The nanobody covered a surface of a BolA family transcriptional regulator from Rhodobacterales where a helical stretch, bearing both arginines and hydrophobic side chains, lay beside a strand and histidine-containing loops.

Target sequence: MQVRLIIQNKLEKVFKPHTLNVIDESYKHVGHIGYRPEGETHFRVEMKSTAFKGLNRLEMQRQVFKVLKNEMNNQIHALSLHLSE

Starting nanobody: QVQLQQSGGGLVQAGGSLRLSCAASGRTSTLKILGWFRQAPGKEREFVGGIYLNGTTGTYADSVRGRFTISRDDAKATVYLQMNSLKPEDTAVYYCATSSEWLDLRFPESYSIWGQGTQVTVSS

Predicted complex (target, then binder):
């Protein structure tokens, strides 16, 4: 299963978001001439969910990173979060 | 516990280059993220770039994209910030920071351990 779809499915199950966009940004690379990142490793998540009601930014991030812990340990090399209720 | 030691700053003319170093000591195997921030006098600390330590590719603020590059030497437990095409507006104290948690790189509150700071001055 594609890493993007794994992320999308997990976030939908836990947060039941009104809006969810999981964007693969893995094409970007810096630091090596001719080097490109392999596979799906860099993502941006834009998510709106009432599950975040009453949480500050750090609390919202911790909730998302907890859900994606296995993917962060293995496949994801960069993840930016744009979270709101 | 972990400590960060910074080096590599100084005075440079516009258009020049510098490489900053951030050497980690202590229990470094638990670290998950490393970020670079900068603070000019009278301004808020701003994100420059960062890296998730399970990978090799950095994330950068728009103001430095294409000019700054993060790299690592795992044998030395050191992360570098290569700064090219420096401009006077890059003048600031630069900080490296790290955490043992996976968190968003862009925010200072993601980081629990901070280096001492390194002055970079870019003259016109």
């Amino acid at each position: 299963m594609q890493v993007r779809l794994i992320i999308q499915n997990k976030l939908e199950k836990v947060f039941k978001p009104h809006t969810l966009n999981v964007i693969d940004e893995s094409y970007k690379h810096v630091g090596h001439i001719g080097y490109r990142p392999e596979g799906e490793t860099h993502f941006r998540v834009e998510m709106k969910s009432t599950a975040f009601k009453g949480l500050n930014r750090l609390e919202m991030q911790r909730q998302v990173f907890k859900v994606l812990k296995n993917e962060m340990n293995n496949q994801i090399h960069a993840l930016s979060l744009h979270l709101s209720e | 516990q972990v400590q960060l030691q910074q080096s590599g700053g100084g005075l440079v003319q516009a258009g020049g280059s510098l490489r900053l170093s951030c050497a980690a000591s202590g229990r470094t195997s638990t670290l998950k993220i490393l970020g670079w921030f900068r603070q000019a006098p009278g301004k808020e600390r701003e994100f420059v770039g960062g890296i998730y330590l399970n990978g090799t590719t950095g994330t950068y603020a728009d103001s430095v994209r294409g000019r700054f590059t993060i790299s690592r030497d795992d044998a030395k437990a050191t992360v570098y910030l290569q700064m090219n095409s420096l401009k006077p507006e890059d003048t600031a104290v630069y900080y490296c920071a790290t955490s043992s948690e996976w968190l968003d790189l862009r925010f200072p509150e993601s980081y629990s351990i901070w280096g001492q700071g390194t002055q970079v001055t870019v003259s016109s």

All structures and binding effects described here were calculated, not measured. Numbering runs sequentially along each chain, with no antibody scheme.

At the start, the binder's CDR3 lay along the target's helix from Arg57 to Phe65, while CDR2 met the target's Met72, His77 and His42. Binder Tyr52 and Trp102 both rested against target Met72. Each variant was built on the best design so far and compared with it.

The first variant combined two CDR3 swaps, Phe107→Tyr and Ser110→Asn. The phenylalanine had lain against target Arg57, and the serine had grazed target Gln61. The pair was predicted to be tolerated, with no clear gain, and was not kept. Tyrosine preserved the ring contact and asparagine hydrogen-bonded to Gln61, but contacts lost at target His77 and Arg62 may have offset that bond.

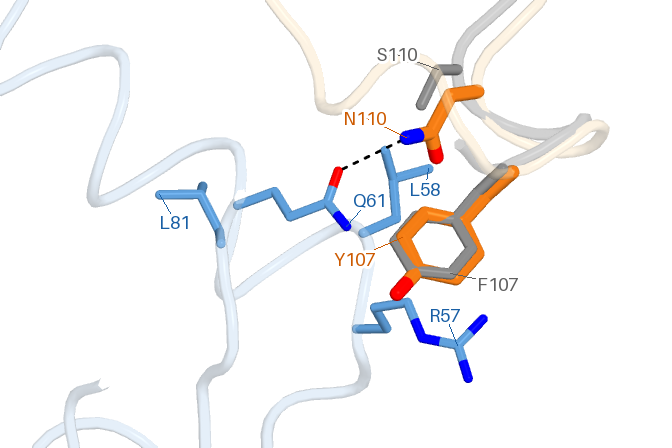
Phe107→Tyr and Ser110→Asn near target Arg57 and Gln61, with old side chains in gray, new ones in orange and target residues in blue. In every panel, a dashed line is a polar contact in that particular model; a bond that most other predictions lack is treated as absent in the text.

Thr57→Arg replaced a CDR2 residue that rested on target His42. The predicted effect was neutral, so threonine stayed. The arginine reached target His29 as well as His42 and bonded to the backbone of Ser26, while binder Asn54 lost its bond to target His77. The extra reach apparently brought no net benefit.

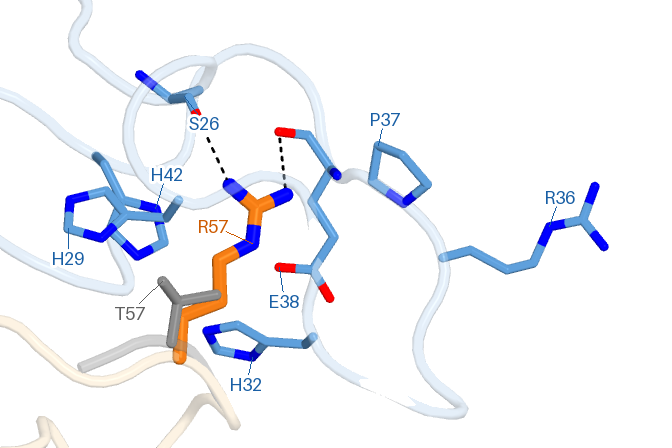
Thr57→Arg among target Ser26, His29 and His42.

Glu109→Lys reversed the charge of a CDR3 residue that formed a salt bridge with target Arg57 and touched Leu58. This variant was predicted to bind worse. The lysine only brushed Leu58, and trading an attractive charge pair for a second positive charge near the arginine was the likely cost.

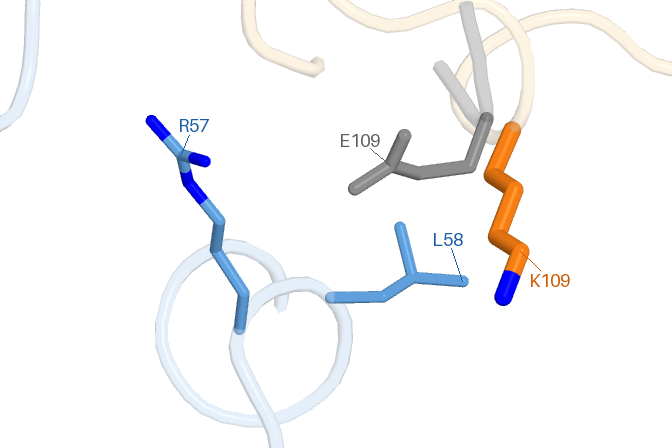
Glu109→Lys beside target Arg57 and Leu58.

In CDR3, Arg106→Glu changed a residue that hydrogen-bonded to the backbone of target Leu81. It scored below the starting design. Glutamate made only glancing contact with target Ser80, and binder Glu109 lost its salt bridge. Another acid near Asp104 and Glu109 may have unsettled the loop.

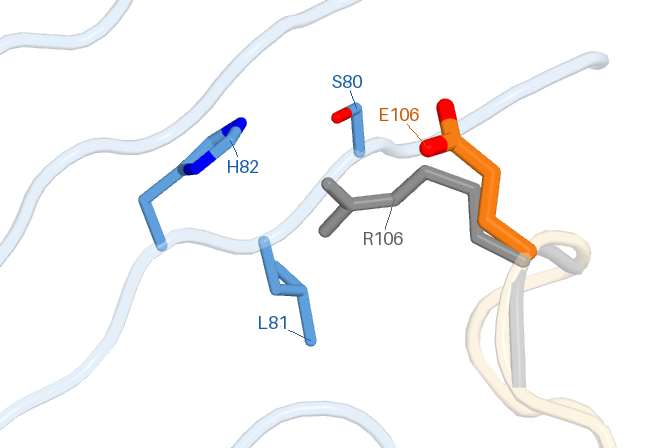
Arg106→Glu beside target Ser80 and Leu81.

Asp104→Thr came together with Phe107→Tyr. The aspartate had bonded to the backbone of target Leu81 and, through its own backbone, to Gln61, while the phenylalanine lay on target Arg57. Together the swaps were predicted to weaken binding. Both new side chains touched Gln61, but neither position 104 nor binder Arg106 still bonded to Leu81. Losing that hold on the strand was a plausible cause, though neither swap was tested alone.

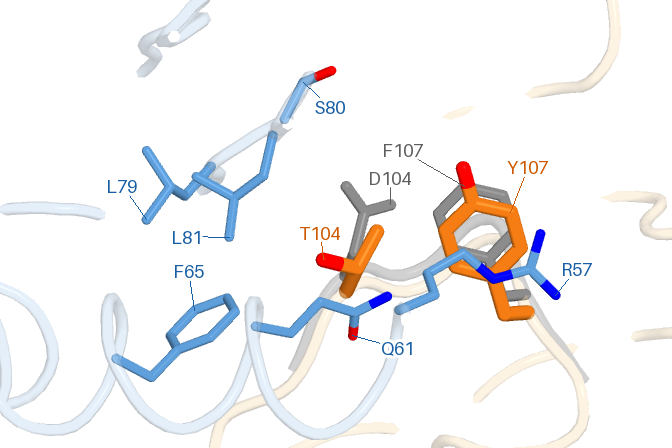
Asp104→Thr and Phe107→Tyr near target Arg57, Gln61 and Leu81.

Glu101→Gly removed the CDR3 side chain that formed a salt bridge with target Arg62. The predicted effect was strongly negative. No reliable binding arrangement emerged, perhaps because glycine both erased the charge pair and made the loop more flexible.

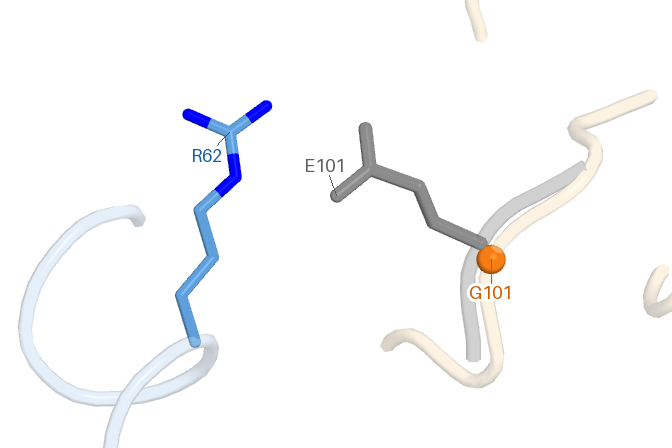
Glu101→Gly near target Arg62, with the variant laid onto the earlier design's pose.

Phe107→Ile exchanged the ring lying on target Arg57 for a branched aliphatic group. The swap was predicted to be highly damaging, and the complex could not be modelled with confidence. Since tyrosine had been tolerated here in the first variant, a flat aromatic face against the arginine seemed to matter more than hydrophobicity alone.

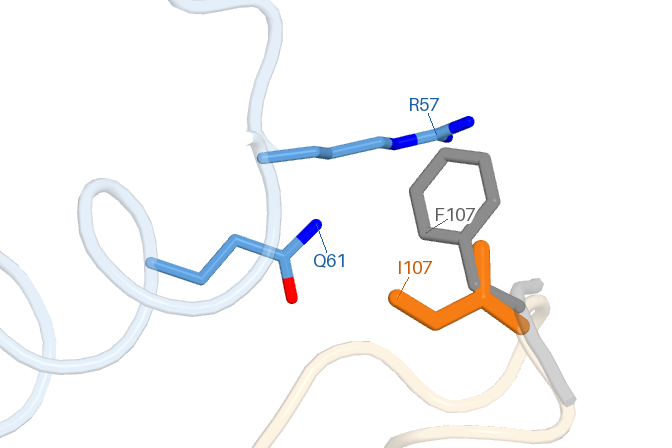
Phe107→Ile near target Arg57 and Gln61.

The next variant carried Gly58→Trp in CDR2 and Leu103→Tyr in CDR3. The glycine had no consistent target contact, whereas the leucine nestled against target Leu58 and Arg62. Predicted binding was worse. The nanobody's placement became uncertain, and either bulky ring might have crowded the interface.

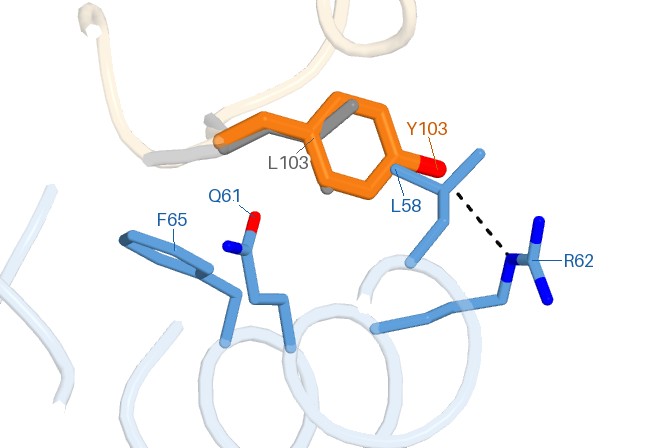
Leu103→Tyr among target Leu58, Gln61, Arg62 and Phe65.

Gly55→Lys added a long side chain where CDR2 had only skimmed target His77. It was predicted to strengthen binding, and this variant became the best design so far. The lysine lay against His77 and hydrogen-bonded to the backbone of target Met72, Asn74 and Ile76. Carbonyl oxygens exposed at the end of a helix suit a positive amine, which probably explained the gain despite bonds lost by binder Asn54 and Trp102. Binder framework residue Arg65 also reached target Lys28.

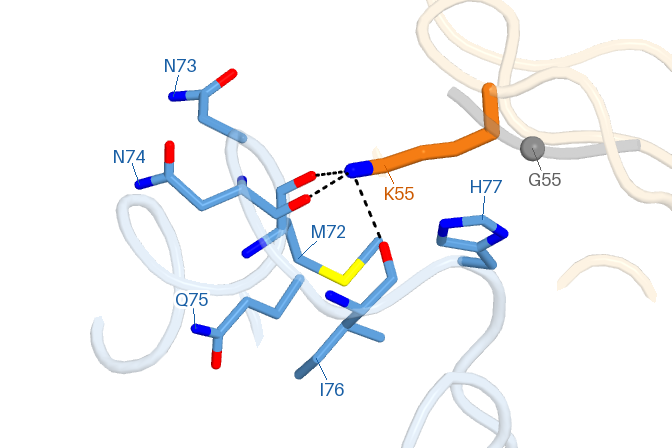
Gly55→Lys beside target Met72, Asn74, Ile76 and His77.

With Lys55 in place, Thr57→Arg and Arg106→Glu were tried together. The threonine had touched target His42, and the original arginine had rested on target Ser80 while bonding to Leu81. The predicted effect was negative. The new arginine lay on target Tyr35, and the glutamate hardly met Ser80. Binder Glu109 again lost its salt bridge, echoing the result with Glu106 alone.

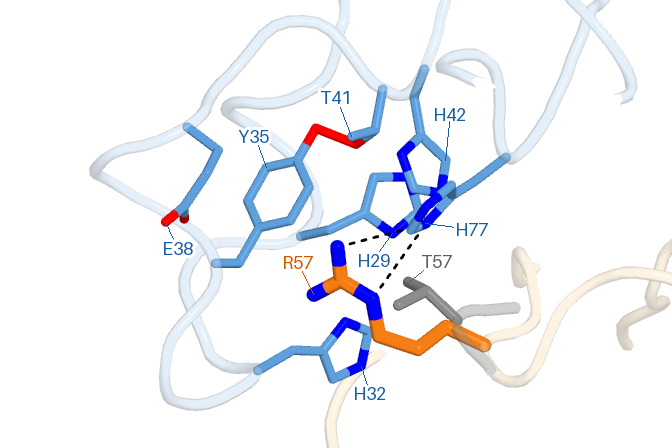
Thr57→Arg near target Tyr35, His42 and His77.

Thr57→Arg was then paired with Gly58→Pro. Both old residues met target His42, the threonine by packing and the glycine, in this design, by a backbone hydrogen bond. The variant scored below the best design so far. Arginine touched target His42 and His77, but proline made only faint contact with His29 and His42. Proline has no backbone NH and restricts the chain, which may explain the missing bond.

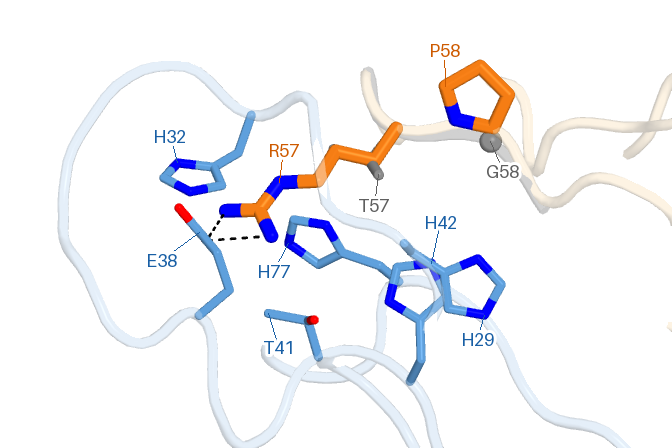
Thr57→Arg and Gly58→Pro near target His29, His42 and His77.

Thr57→Ile and Arg106→Leu put hydrophobic side chains in place of the threonine on target His42 and the arginine at target Ser80 and Leu81. This combination was predicted to bind worse. Isoleucine settled on target His77, while leucine scarcely reached Ser80 and lacked the bond to Leu81. The leucine may have been left exposed with little to pack against.

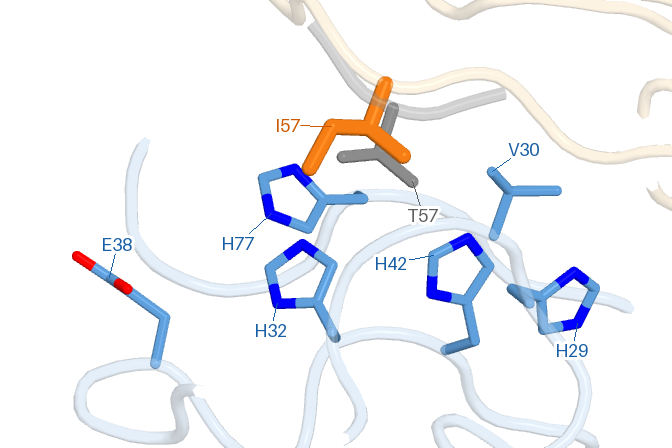
Thr57→Ile near target His42 and His77.

Leu103→Glu introduced a charge where CDR3 rested on target Leu58. The swap was predicted to weaken binding greatly, leaving no dependable model of the complex. Although target Arg62 was nearby, this spot appeared to need a nonpolar side chain, since a carboxylate is costly to bury against leucine.

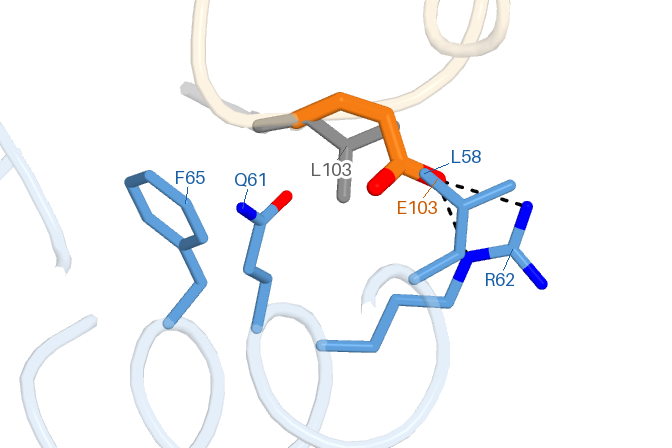
Leu103→Glu among target Leu58, Gln61, Arg62 and Phe65.

Another variant joined Thr57→Ile with Arg106→Ser, again replacing the contacts with target His42 and with Ser80 and Leu81. It was predicted to be advantageous, and both swaps joined Lys55 in the best design so far. Isoleucine lay on target His77, and serine made no lasting target contact. This variant differed from the Ile57 and Leu106 one only at position 106, so serine was favored over leucine there, possibly because a small polar group sits comfortably in solvent. The contacts did not explain the gain, and isoleucine's own share remained unknown.

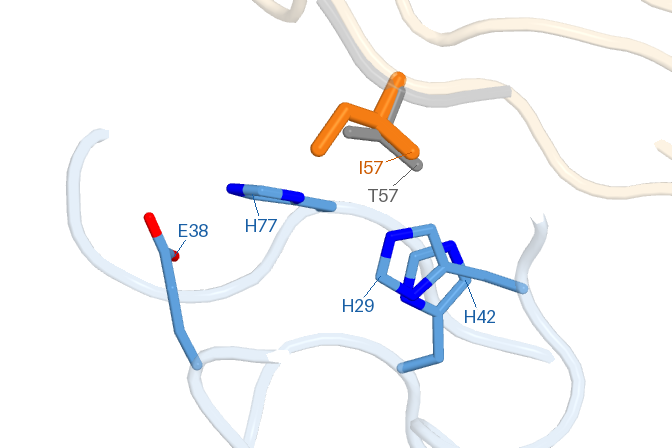
Thr57→Ile among target His29, His42 and His77.

From that design came Ile57→Arg with Phe107→Tyr, altering the binder's contacts with target His77 and target Arg57, respectively. The predicted effect was markedly negative. The new arginine bonded to target His77 and the backbone of Gly34 but came close to the like charge of Arg36. Tyrosine kept the ring contact and bonded to the backbone of target Leu81. Meanwhile, binder Trp102 left target Lys69 and Met72, and binder Gly58 lost its bond to His42. These losses and the repulsion probably outweighed the new bonds.

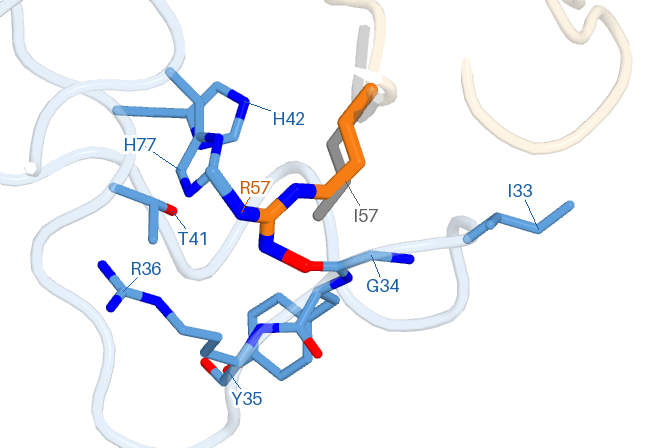
Ile57→Arg near target Gly34, Arg36 and His77.

Ile57→Pro and Ser106→Glu replaced the isoleucine on target His77 and a serine with no regular partner. The variant scored far below the best design so far. Proline touched target Gly34, His42 and His77, while glutamate only grazed Ser80. Binder Trp102 again withdrew from target Lys69 and Met72, suggesting a disturbed hydrophobic center that could not be assigned to either swap.

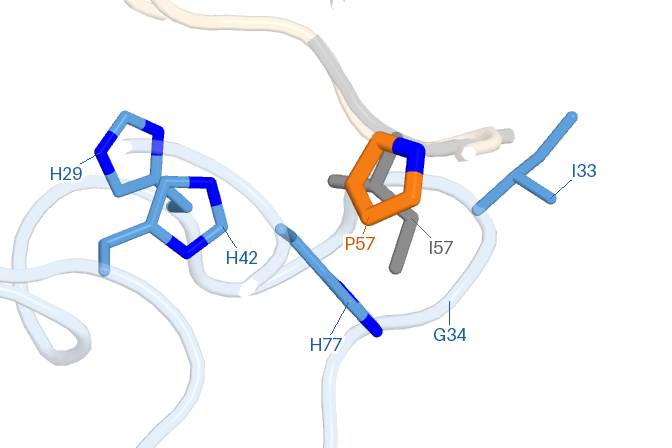
Ile57→Pro near target Gly34, His42 and His77.

Ile57→Arg was also combined with Ser99→Thr in CDR3. The isoleucine had covered target His77, and the serine had no stable target contact. The pair was predicted to bind much worse. Arginine packed against and hydrogen-bonded to target Tyr35, while threonine stayed clear of the target. Binder Gly58 lost its bond to His42, and Trp102 lost Lys69 and Met72. Trp102 had slipped in this way in every variant that replaced Ile57, hinting that isoleucine helped hold the arrangement, although a second swap was always present.

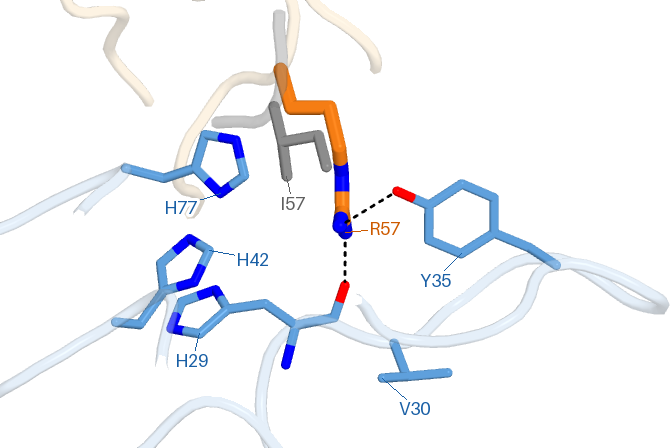
Ile57→Arg near target Tyr35, His42 and His77.

The best design overall carried Gly55→Lys, Thr57→Ile and Arg106→Ser. It was predicted to bind far better than the start, with moderate confidence in the modelled interface.

Final nanobody: QVQLQQSGGGLVQAGGSLRLSCAASGRTSTLKILGWFRQAPGKEREFVGGIYLNKTIGTYADSVRGRFTISRDDAKATVYLQMNSLKPEDTAVYYCATSSEWLDLSFPESYSIWGQGTQVTVSS

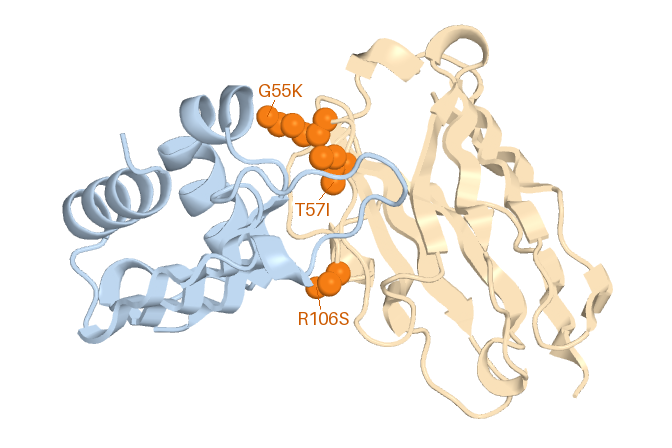
The final complex, with the target in pale blue, the binder in pale orange and side chains that differ from the start as orange spheres.

The predictions favored a binder that met the target's Arg62 and Arg57 with acids, Glu101 and Glu109, and laid an aromatic ring at position 107 against Arg57. Target Leu58 suited a nonpolar partner such as Leu103. Binder Tyr52 and Trp102 covered the hydrophobic patch at target Phe65 and Met72 and were never swapped. Backbone atoms on the target offered further anchors, with binder Asp104 bonding to Leu81 and Lys55 to Met72, Asn74 and Ile76. The preferred design also had isoleucine at 57 against target His77, glycine at 58 and a small polar residue at 106.

The predictions disfavored removing or reversing those acids, putting a charge at 103, or giving up the ring at 107. Variants with glutamate or leucine at 106, or tryptophan or proline at 58, also fared poorly, mostly alongside other swaps. Arginine at binder position 57 found varied partners without ever improving predicted binding, so new contacts appeared less valuable than keeping the central ones intact.